Scientist: What surface of the target does this binder cover?

Colleague: It lies across a sheet of strands on Babesia CyaY, reaching the neighbouring loops and a short helix. The binder is a helical miniprotein of 75 residues.

Scientist: Here is the target sequence: MLRLYRLFSGVANLHRFNEAALNQLQALHDTLETVDDISSISFDGTVLTAEIDPKQYIVLNKHEASQQIWYSSFNGVDYFDIEDGKWLSRRTGRHLDAVLKYDVQQATGKAVDFANAED

And the starting binder: SEENRLEIRALESDLRNGRKVYRIRLRRYEEHRAEKAASGADDDEAEAKMAENLEILAEEIRPDQEEYDRRLAAQ

The two are predicted to dock like this:
């Protein structure tokens, strides 16, 4: 599969992506930190990791070359572009907030509201 | 050029982050396999899923490495 590279979109667009991705990942980290069942969480500004147990962990990272958030969990992988203030997977039609809510609910039994999870 | 330097730096960051994610999942995969070997368990849908996810991650890293190498060679 060919990866769409957005490196030619210019410096301003990369800065906008980096700011939006940082803000989104920080918000997800802050909400996940409130979930007691998550045994470990870390965020270094680019990679967010949440572990419920050894088999149930979720990793998100930004990918600058494609201007996407990449998502990897115990259910699979997905890739999200920012569209109208939301992070949307063109591959699956899913929004990031909804995918994360589903995975957290599957692993913990708790429905956690992330910003813009109504997709 | 300035754009080329920006693109190289973005690929360096993406490669560093992608390899970090790969190592995290590889460690969990190896731990799962060690636990199975110790316990004698043989039902392993989870192991197959973990292996598939590692393969997908490796295929995601490869194009970034190739583009990075191409841009460095052109400097």
């Amino acid at each position: 599969m060919l990866r769409l590279y957005r490196l030619f979109s210019g410096v301003a667009n990369l800065h906008r992506f980096n700011e939006a991705a940082l803000n989104q990942l920080q918000a997800l980290h802050d909400t996940l930190e409130t979930v007691d069942d998550i045994s470990s969480i870390s965020f270094d500004g680019t990679v967010l990791t949440a572990e419920i147990d050894p088999k149930q962990y979720i990793v998100l990272n930004k990918h600058e070359a494609s201007q996407q958030i990449w998502y990897s969990s115990f259910n699979g992988v997905d890739y999200f572009d920012i569209e109208d203030g939301k992070w949307l997977s063109r591959r699956t039609g899913r929004h990031l907030d909804a995918v994360l809510k589903y995975d957290v609910q599957q692993a913990t039994g708790k429905a956690v509201d992330f910003a813009n999870a109504e997709d | 050029s300035e754009e080329n330097r920006l693109e190289i730096r973005a690929l360096e960051s993406d490669l560093r982050n992608g390899r970090k994610v790969y190592r995290i999942r590889l460690r969990r995969y190896e731990e799962h396999r060690a636990e199975k070997a110790a316990s004698g368990a043989d039902d392993d849908e989870a192991e197959a899923k973990m292996a598939e996810n590692l393969e997908i991650l490796a295929e995601e890293i490869r194009p970034d490495q190739e583009e990075y190498d191409r841009r460095l060679a052109a400097q």

How should I read the outcomes?

Colleague: Every structure and every shift in binding is computed, and none is measured. Each mutant is compared with the template, the best design so far.

Scientist: What does D14Y+I24M do?

Colleague: Computed binding drops sharply. In the template's first helix, Asp14 lies against target His63 and Glu64 and hydrogen-bonds to the backbone of Glu64 and Ala65, while binder Ile24 grazes target Thr49 and Val59. The mutant cannot be placed reliably, and the two effects cannot be separated. Neither change is kept.

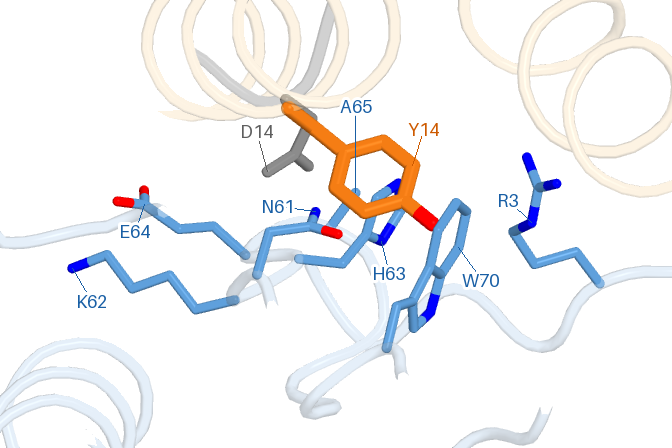
D14Y is overlaid on the template's pose near target His63, Glu64 and Ala65, with the old side chain gray, the new one orange and target residues blue. Dashes in these pictures mark polar contacts in a single prediction; the text counts only contacts that most of the models share.

Scientist: And D14E alone?

Colleague: It too is predicted to weaken binding greatly, leaving no dependable pose, so Asp14 stays. Glutamate keeps the charge but is one carbon longer. That suggests the hydrogen bonds to the target backbone need a carboxylate at just the reach of aspartate.

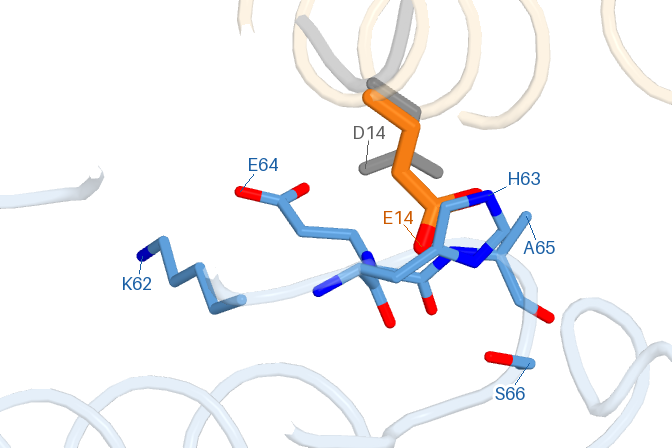
D14E is overlaid on the template's pose beside target His63, Glu64 and Ala65.

Scientist: What about R28L?

Colleague: That is expected to help, and it becomes the template. Arg28, further along the first helix, forms a salt bridge with target Glu51 and touches Tyr57. Leucine gives up the bridge but rests against both residues and target Pro54, while binder Arg27 takes over the pairing with Glu51. The likely benefit is nonpolar cover for the proline and tyrosine rings with the charge still satisfied.

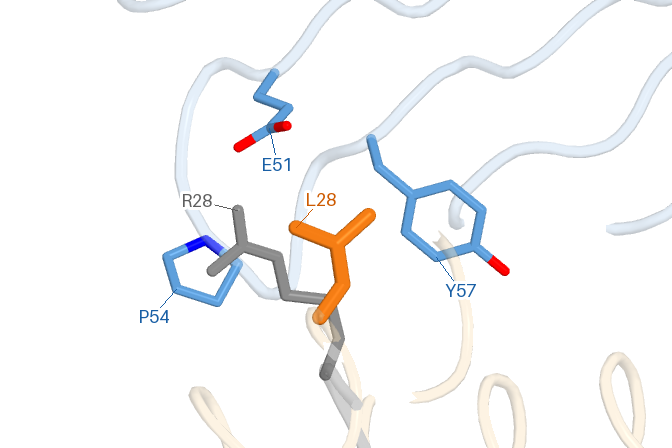
R28L is shown with target Glu51, Pro54 and Tyr57.

Scientist: How does K49A fare?

Colleague: Computed binding goes down, so Lys49 stays. From the binder's second helix it only brushes target Phe74 and Asn75, and alanine makes no lasting contact. Binder Arg27 and Leu28 also lose their contacts with target Glu51, which may matter more than the small local loss.

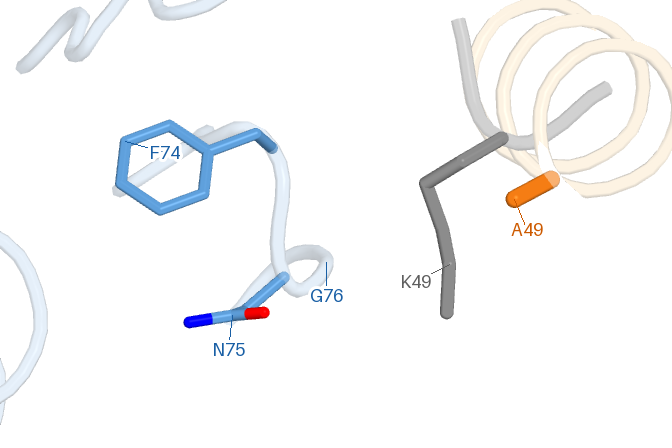
K49A is shown near target Phe74, Asn75 and Gly76.

Scientist: What happens with V21R?

Colleague: It is predicted to destabilize the complex severely and is dropped. Binder Val21 sits on the sheet against target Val47, Val59 and Asn61. Arginine keeps the latter two and adds a hydrogen bond to Asn61, but binder Met50 loses target Lys55 and Tyr57. A long, charged side chain probably fits this mostly nonpolar patch too poorly for a hydrogen bond to compensate.

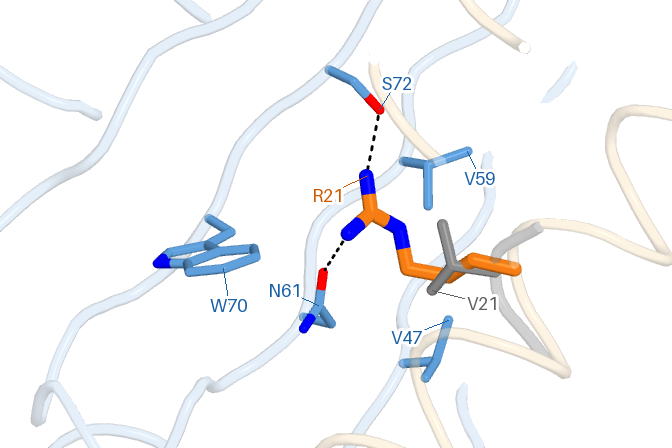
V21R is shown with target Val47, Val59 and Asn61.

Scientist: And next door, K20V?

Colleague: Computed binding hardly moves, and the template stands. Binder Lys20 forms a salt bridge with target Asp44 and leans on Val47, whereas valine only skims Val47. Either the bridge is worth little, or new backbone hydrogen bonds from binder Pro63 and Asp64 to target Tyr5 offset its loss.

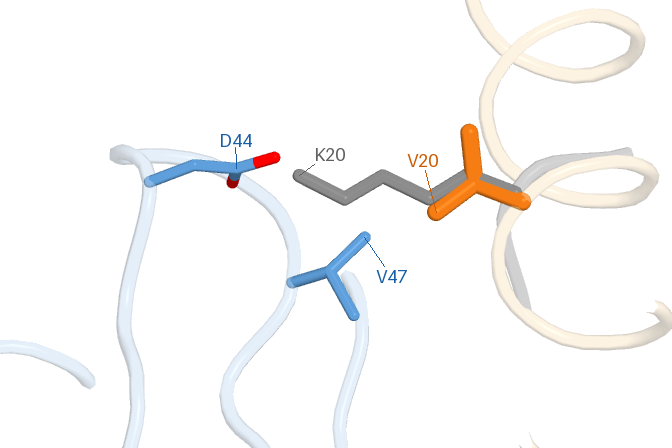
K20V is shown with target Asp44 and Val47.

Scientist: What comes of H32F+E60Q?

Colleague: The pair is predicted to be harmless, but brings no gain and is not kept. Either ring at binder position 32 rests on target Lys55. In the second helix, Gln60 preserves the contact of Glu60 with target Trp70 and Tyr79, including the hydrogen bond to Tyr79, though it loses a backbone bond to target Arg3. Such similar contacts fit the flat result.

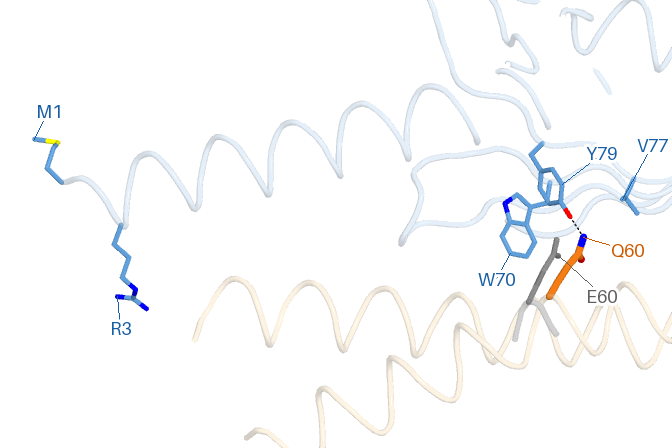
E60Q is shown with target Arg3, Trp70 and Tyr79.

Scientist: What about N17D+E60Q?

Colleague: This is predicted to strengthen binding, and both changes enter the template. Like asparagine, binder Asp17 hydrogen-bonds to target Thr46 and touches Val47, and it adds contact with Asn61. Gln60 stays on target Trp70 and Tyr79, here without hydrogen bonds, and binder Ile24 settles against target Tyr57 and Val59. Closer packing may outweigh the repulsion between Asp17 and nearby target Asp44, but neither change is tested alone.

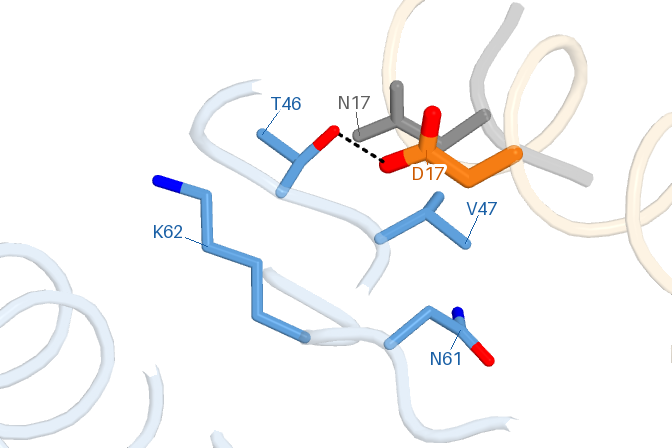
N17D is shown with target Thr46, Val47 and Asn61.

Scientist: How about D14Q+R16N+V21F?

Colleague: It is expected to hurt badly and is set aside. In the template, Arg16 grazes target Thr46, Val21 rests on target Val59, and Asp14 holds the target backbone. The mutant has no trustworthy pose to compare. Losing Asp14 could be enough, though a bulky ring at position 21 may contribute.

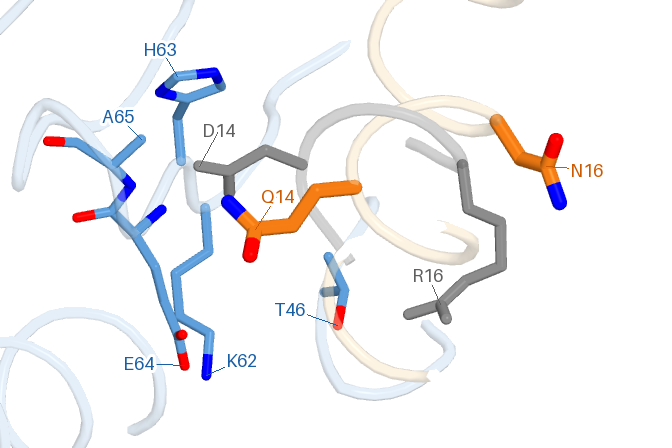
D14Q and R16N are shown near target Thr46, His63, Glu64 and Ala65.

Scientist: And D14S+V21I?

Colleague: Computed binding falls steeply, with no reliable placement, so the template is unchanged. Isoleucine only slightly enlarges the side chain facing target Val59. Serine can form hydrogen bonds, but it is neutral and probably too short to replace those of binder Asp14.

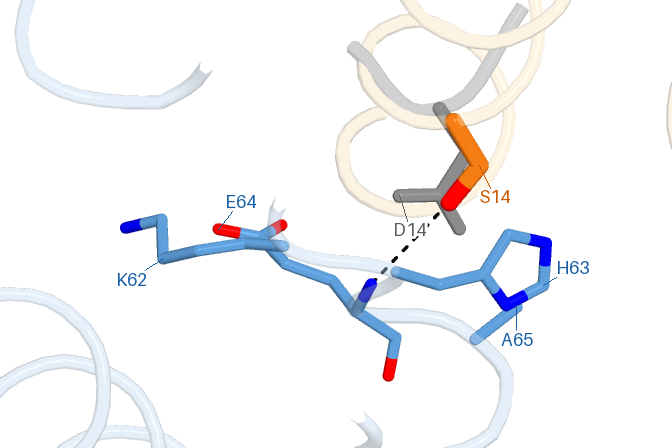
D14S is shown with target Lys62, His63, Glu64 and Ala65.

Scientist: What does D14P+E35Q+I56V give?

Colleague: A large predicted loss of binding, and nothing is kept. Template Glu35 pairs with target Lys55, and template Ile56 lies on target Val77, but the mutant's contacts are uncertain. Glutamine removes a charge and valine trims a nonpolar side chain, while proline discards the Asp14 carboxylate and may distort the first helix.

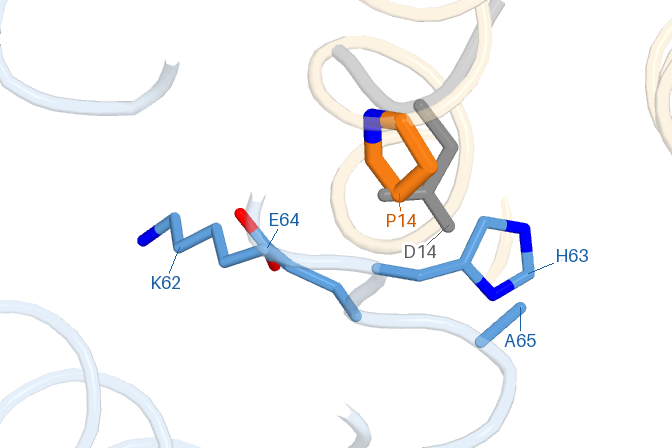
D14P is overlaid on the template's pose near target His63, Glu64 and Ala65.

Scientist: What about R27V?

Colleague: That change is predicted to be harmful, so Arg27 remains. In this template it hydrogen-bonds to target Tyr57, whereas valine makes no persistent contact. The position seems to need a long polar side chain to reach the target.

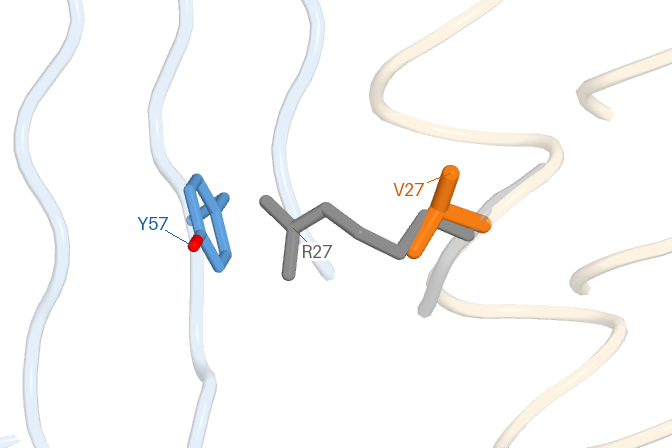
R27V is shown with target Tyr57.

Scientist: And D14S+K20I?

Colleague: The complex is predicted to be far less stable, with no clear pose, and the mutant is dropped. It removes both the carboxylate that holds the target backbone and the lysine that pairs with target Asp44. Since K20V alone is tolerated, D14S is the likelier cause.

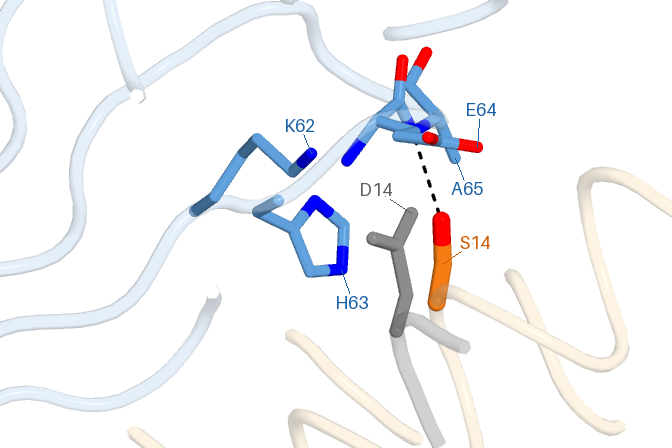
D14S is shown beside target His63, Glu64 and Ala65.

Scientist: How does L11A+R25N compare?

Colleague: Computed binding is about level, and the template stays. Binder Leu11 only brushes target Ala65, and alanine loses that touch. Binder Arg25 lies against target Tyr57 and Ser73 and hydrogen-bonds to Tyr57 and Ser72, while asparagine bonds only to Tyr57. New links from binder Ser13 to target Glu64 and from binder Arg27 to target Glu51 may compensate, so the arginine's network looks replaceable.

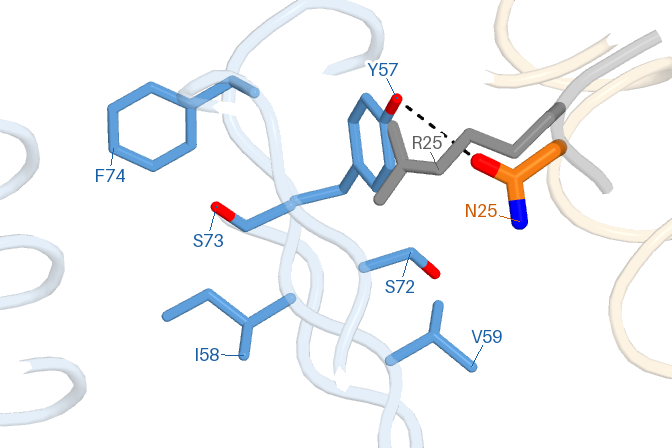
R25N is shown with target Tyr57, Ser72 and Ser73.

Scientist: What does E7M do?

Colleague: It is expected to make little difference and is not adopted. Glu7, early in the first helix, has no stable target contact in this template. Methionine reaches target Ala65, as does binder Leu11, but this packing at the rim apparently adds little.

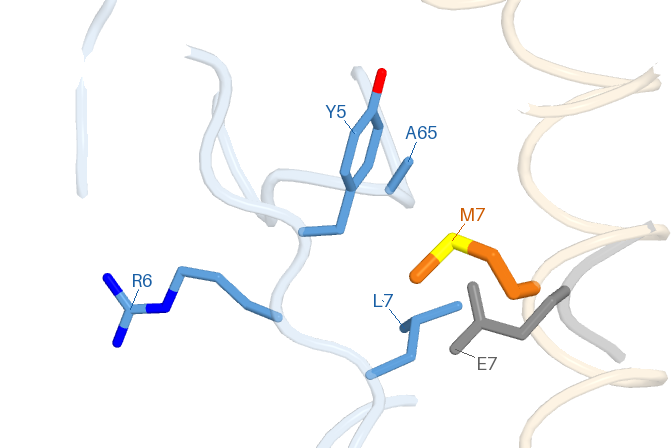
E7M is shown with target Tyr5, Arg6, Leu7 and Ala65.

Scientist: And L6Q+K20L+D64I?

Colleague: Computed binding goes far down, so none is carried forward. In the template, Leu6 skims target Val11, Lys20 pairs with target Asp44, and Asp64 hydrogen-bonds to target His63. Leucine and isoleucine cannot make those polar links, but without a credible pose for the mutant, the cause is unresolved.

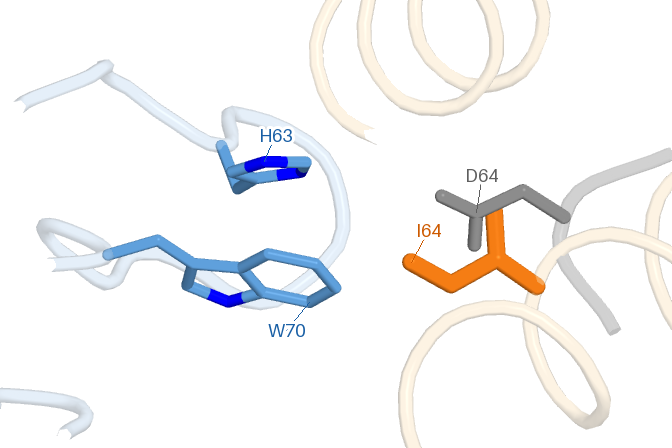
D64I is shown with target His63 and Trp70.

Scientist: What about R25L+H32V+P63R?

Colleague: Together they are predicted to stabilize the complex, and this becomes the template. Binder Leu25 gives up the arginine's hydrogen bonds but stays against target Tyr57. Binder Val32 meets target Pro54 and Lys55, where His32 has no lasting contact in the preceding template. Binder position 63 has no steady partner before or after, and Arg27 regains target Glu51. More nonpolar cover around Pro54 and Tyr57 is a plausible reason, though no single change can take the credit.

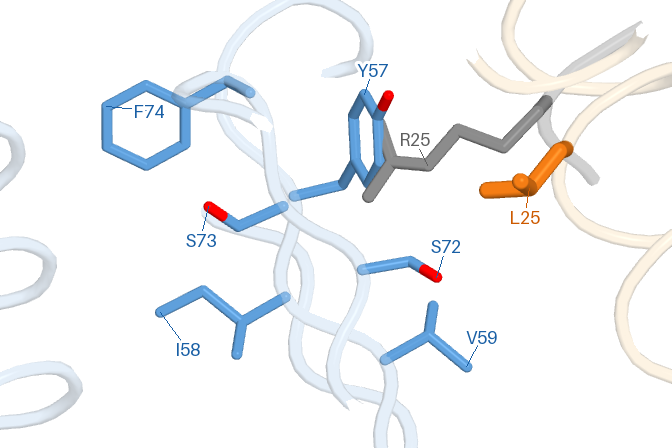
R25L is shown with target Tyr57, Ser72 and Ser73.

Scientist: How does D43L fare?

Colleague: It is predicted to be neutral, and Asp43 stays. From the loop between the binder's helices, aspartate forms a salt bridge with target Lys55. Leucine still touches that lysine without the charge pairing, and a bridge appears between binder Glu3 and target Arg6. The loop's bridge may be minor, or its loss offset.

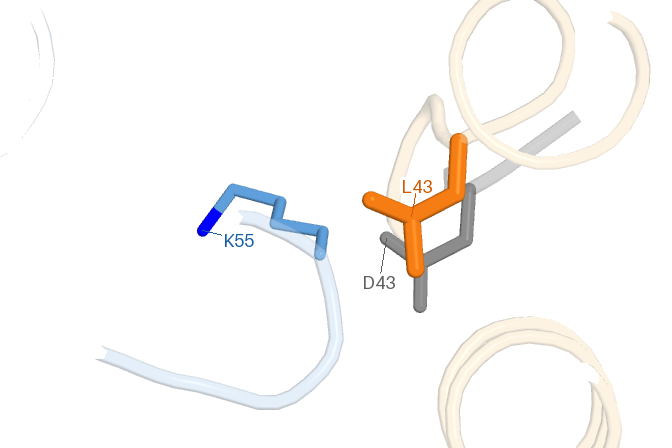
D43L is shown with target Lys55.

Scientist: And L28W+E31F+D64Q?

Colleague: That is expected to hurt and is not kept. Binder Trp28 retains the leucine's contacts, adding target Val59 and a hydrogen bond to Glu51. Phe31 rests on target Pro54 as glutamate does, and Gln64 still bonds to target His63. However, binder Arg27 loses its bridge to Glu51, and binder Leu11 leaves target Ala65. The extra bulk may displace more useful contacts than it creates.

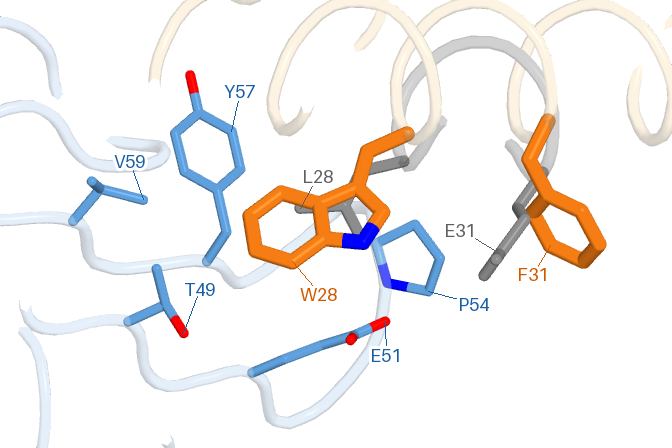
L28W and E31F are shown with target Glu51, Pro54, Tyr57 and Val59.

Scientist: Which design comes out best overall?

Colleague: The one carrying N17D+R25L+R28L+H32V+E60Q+P63R. Its predicted binding is far better than that of the starting binder, and its interface is modelled with confidence.

Its sequence is: SEENRLEIRALESDLRDGRKVYRILLRLYEEVRAEKAASGADDDEAEAKMAENLEILAEQIRRDQEEYDRRLAAQ

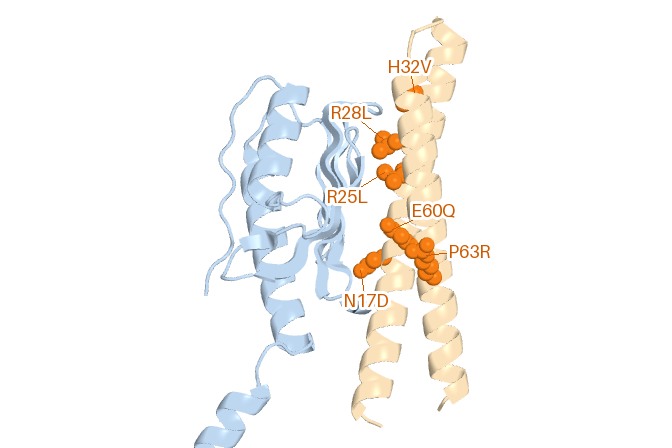
The whole final complex is shown with the target pale blue, the binder pale orange and the side chains that differ from the start as orange spheres.

Scientist: So what does this target want from a binder?

Colleague: Above all, the predictions favor aspartate at binder position 14, bonded to the backbone of target Glu64 and Ala65. Every mutant replacing it fares far worse, even with glutamate alone. They also favor compact, nonpolar valine at 21, over target Val47 and Val59, and moderate aliphatic side chains around target Pro54 and Tyr57. Leucine at 28 has direct support, while Leu25 and Val32 are supported only as part of a group.

Around that core, they favor binder Arg27 within reach of target Glu51 or Tyr57, and lysine at 49. Binder Asp17 by target Thr46 and binder Gln60 on target Trp70 and Tyr79 are favored as a pair. The salt bridges from binder positions 20 and 43 each appear dispensable. The predictions argue against replacing Asp14, putting arginine at 21, cutting 27 or 49 down to small nonpolar residues and, less certainly, crowding 28 and 31 with large aromatic rings.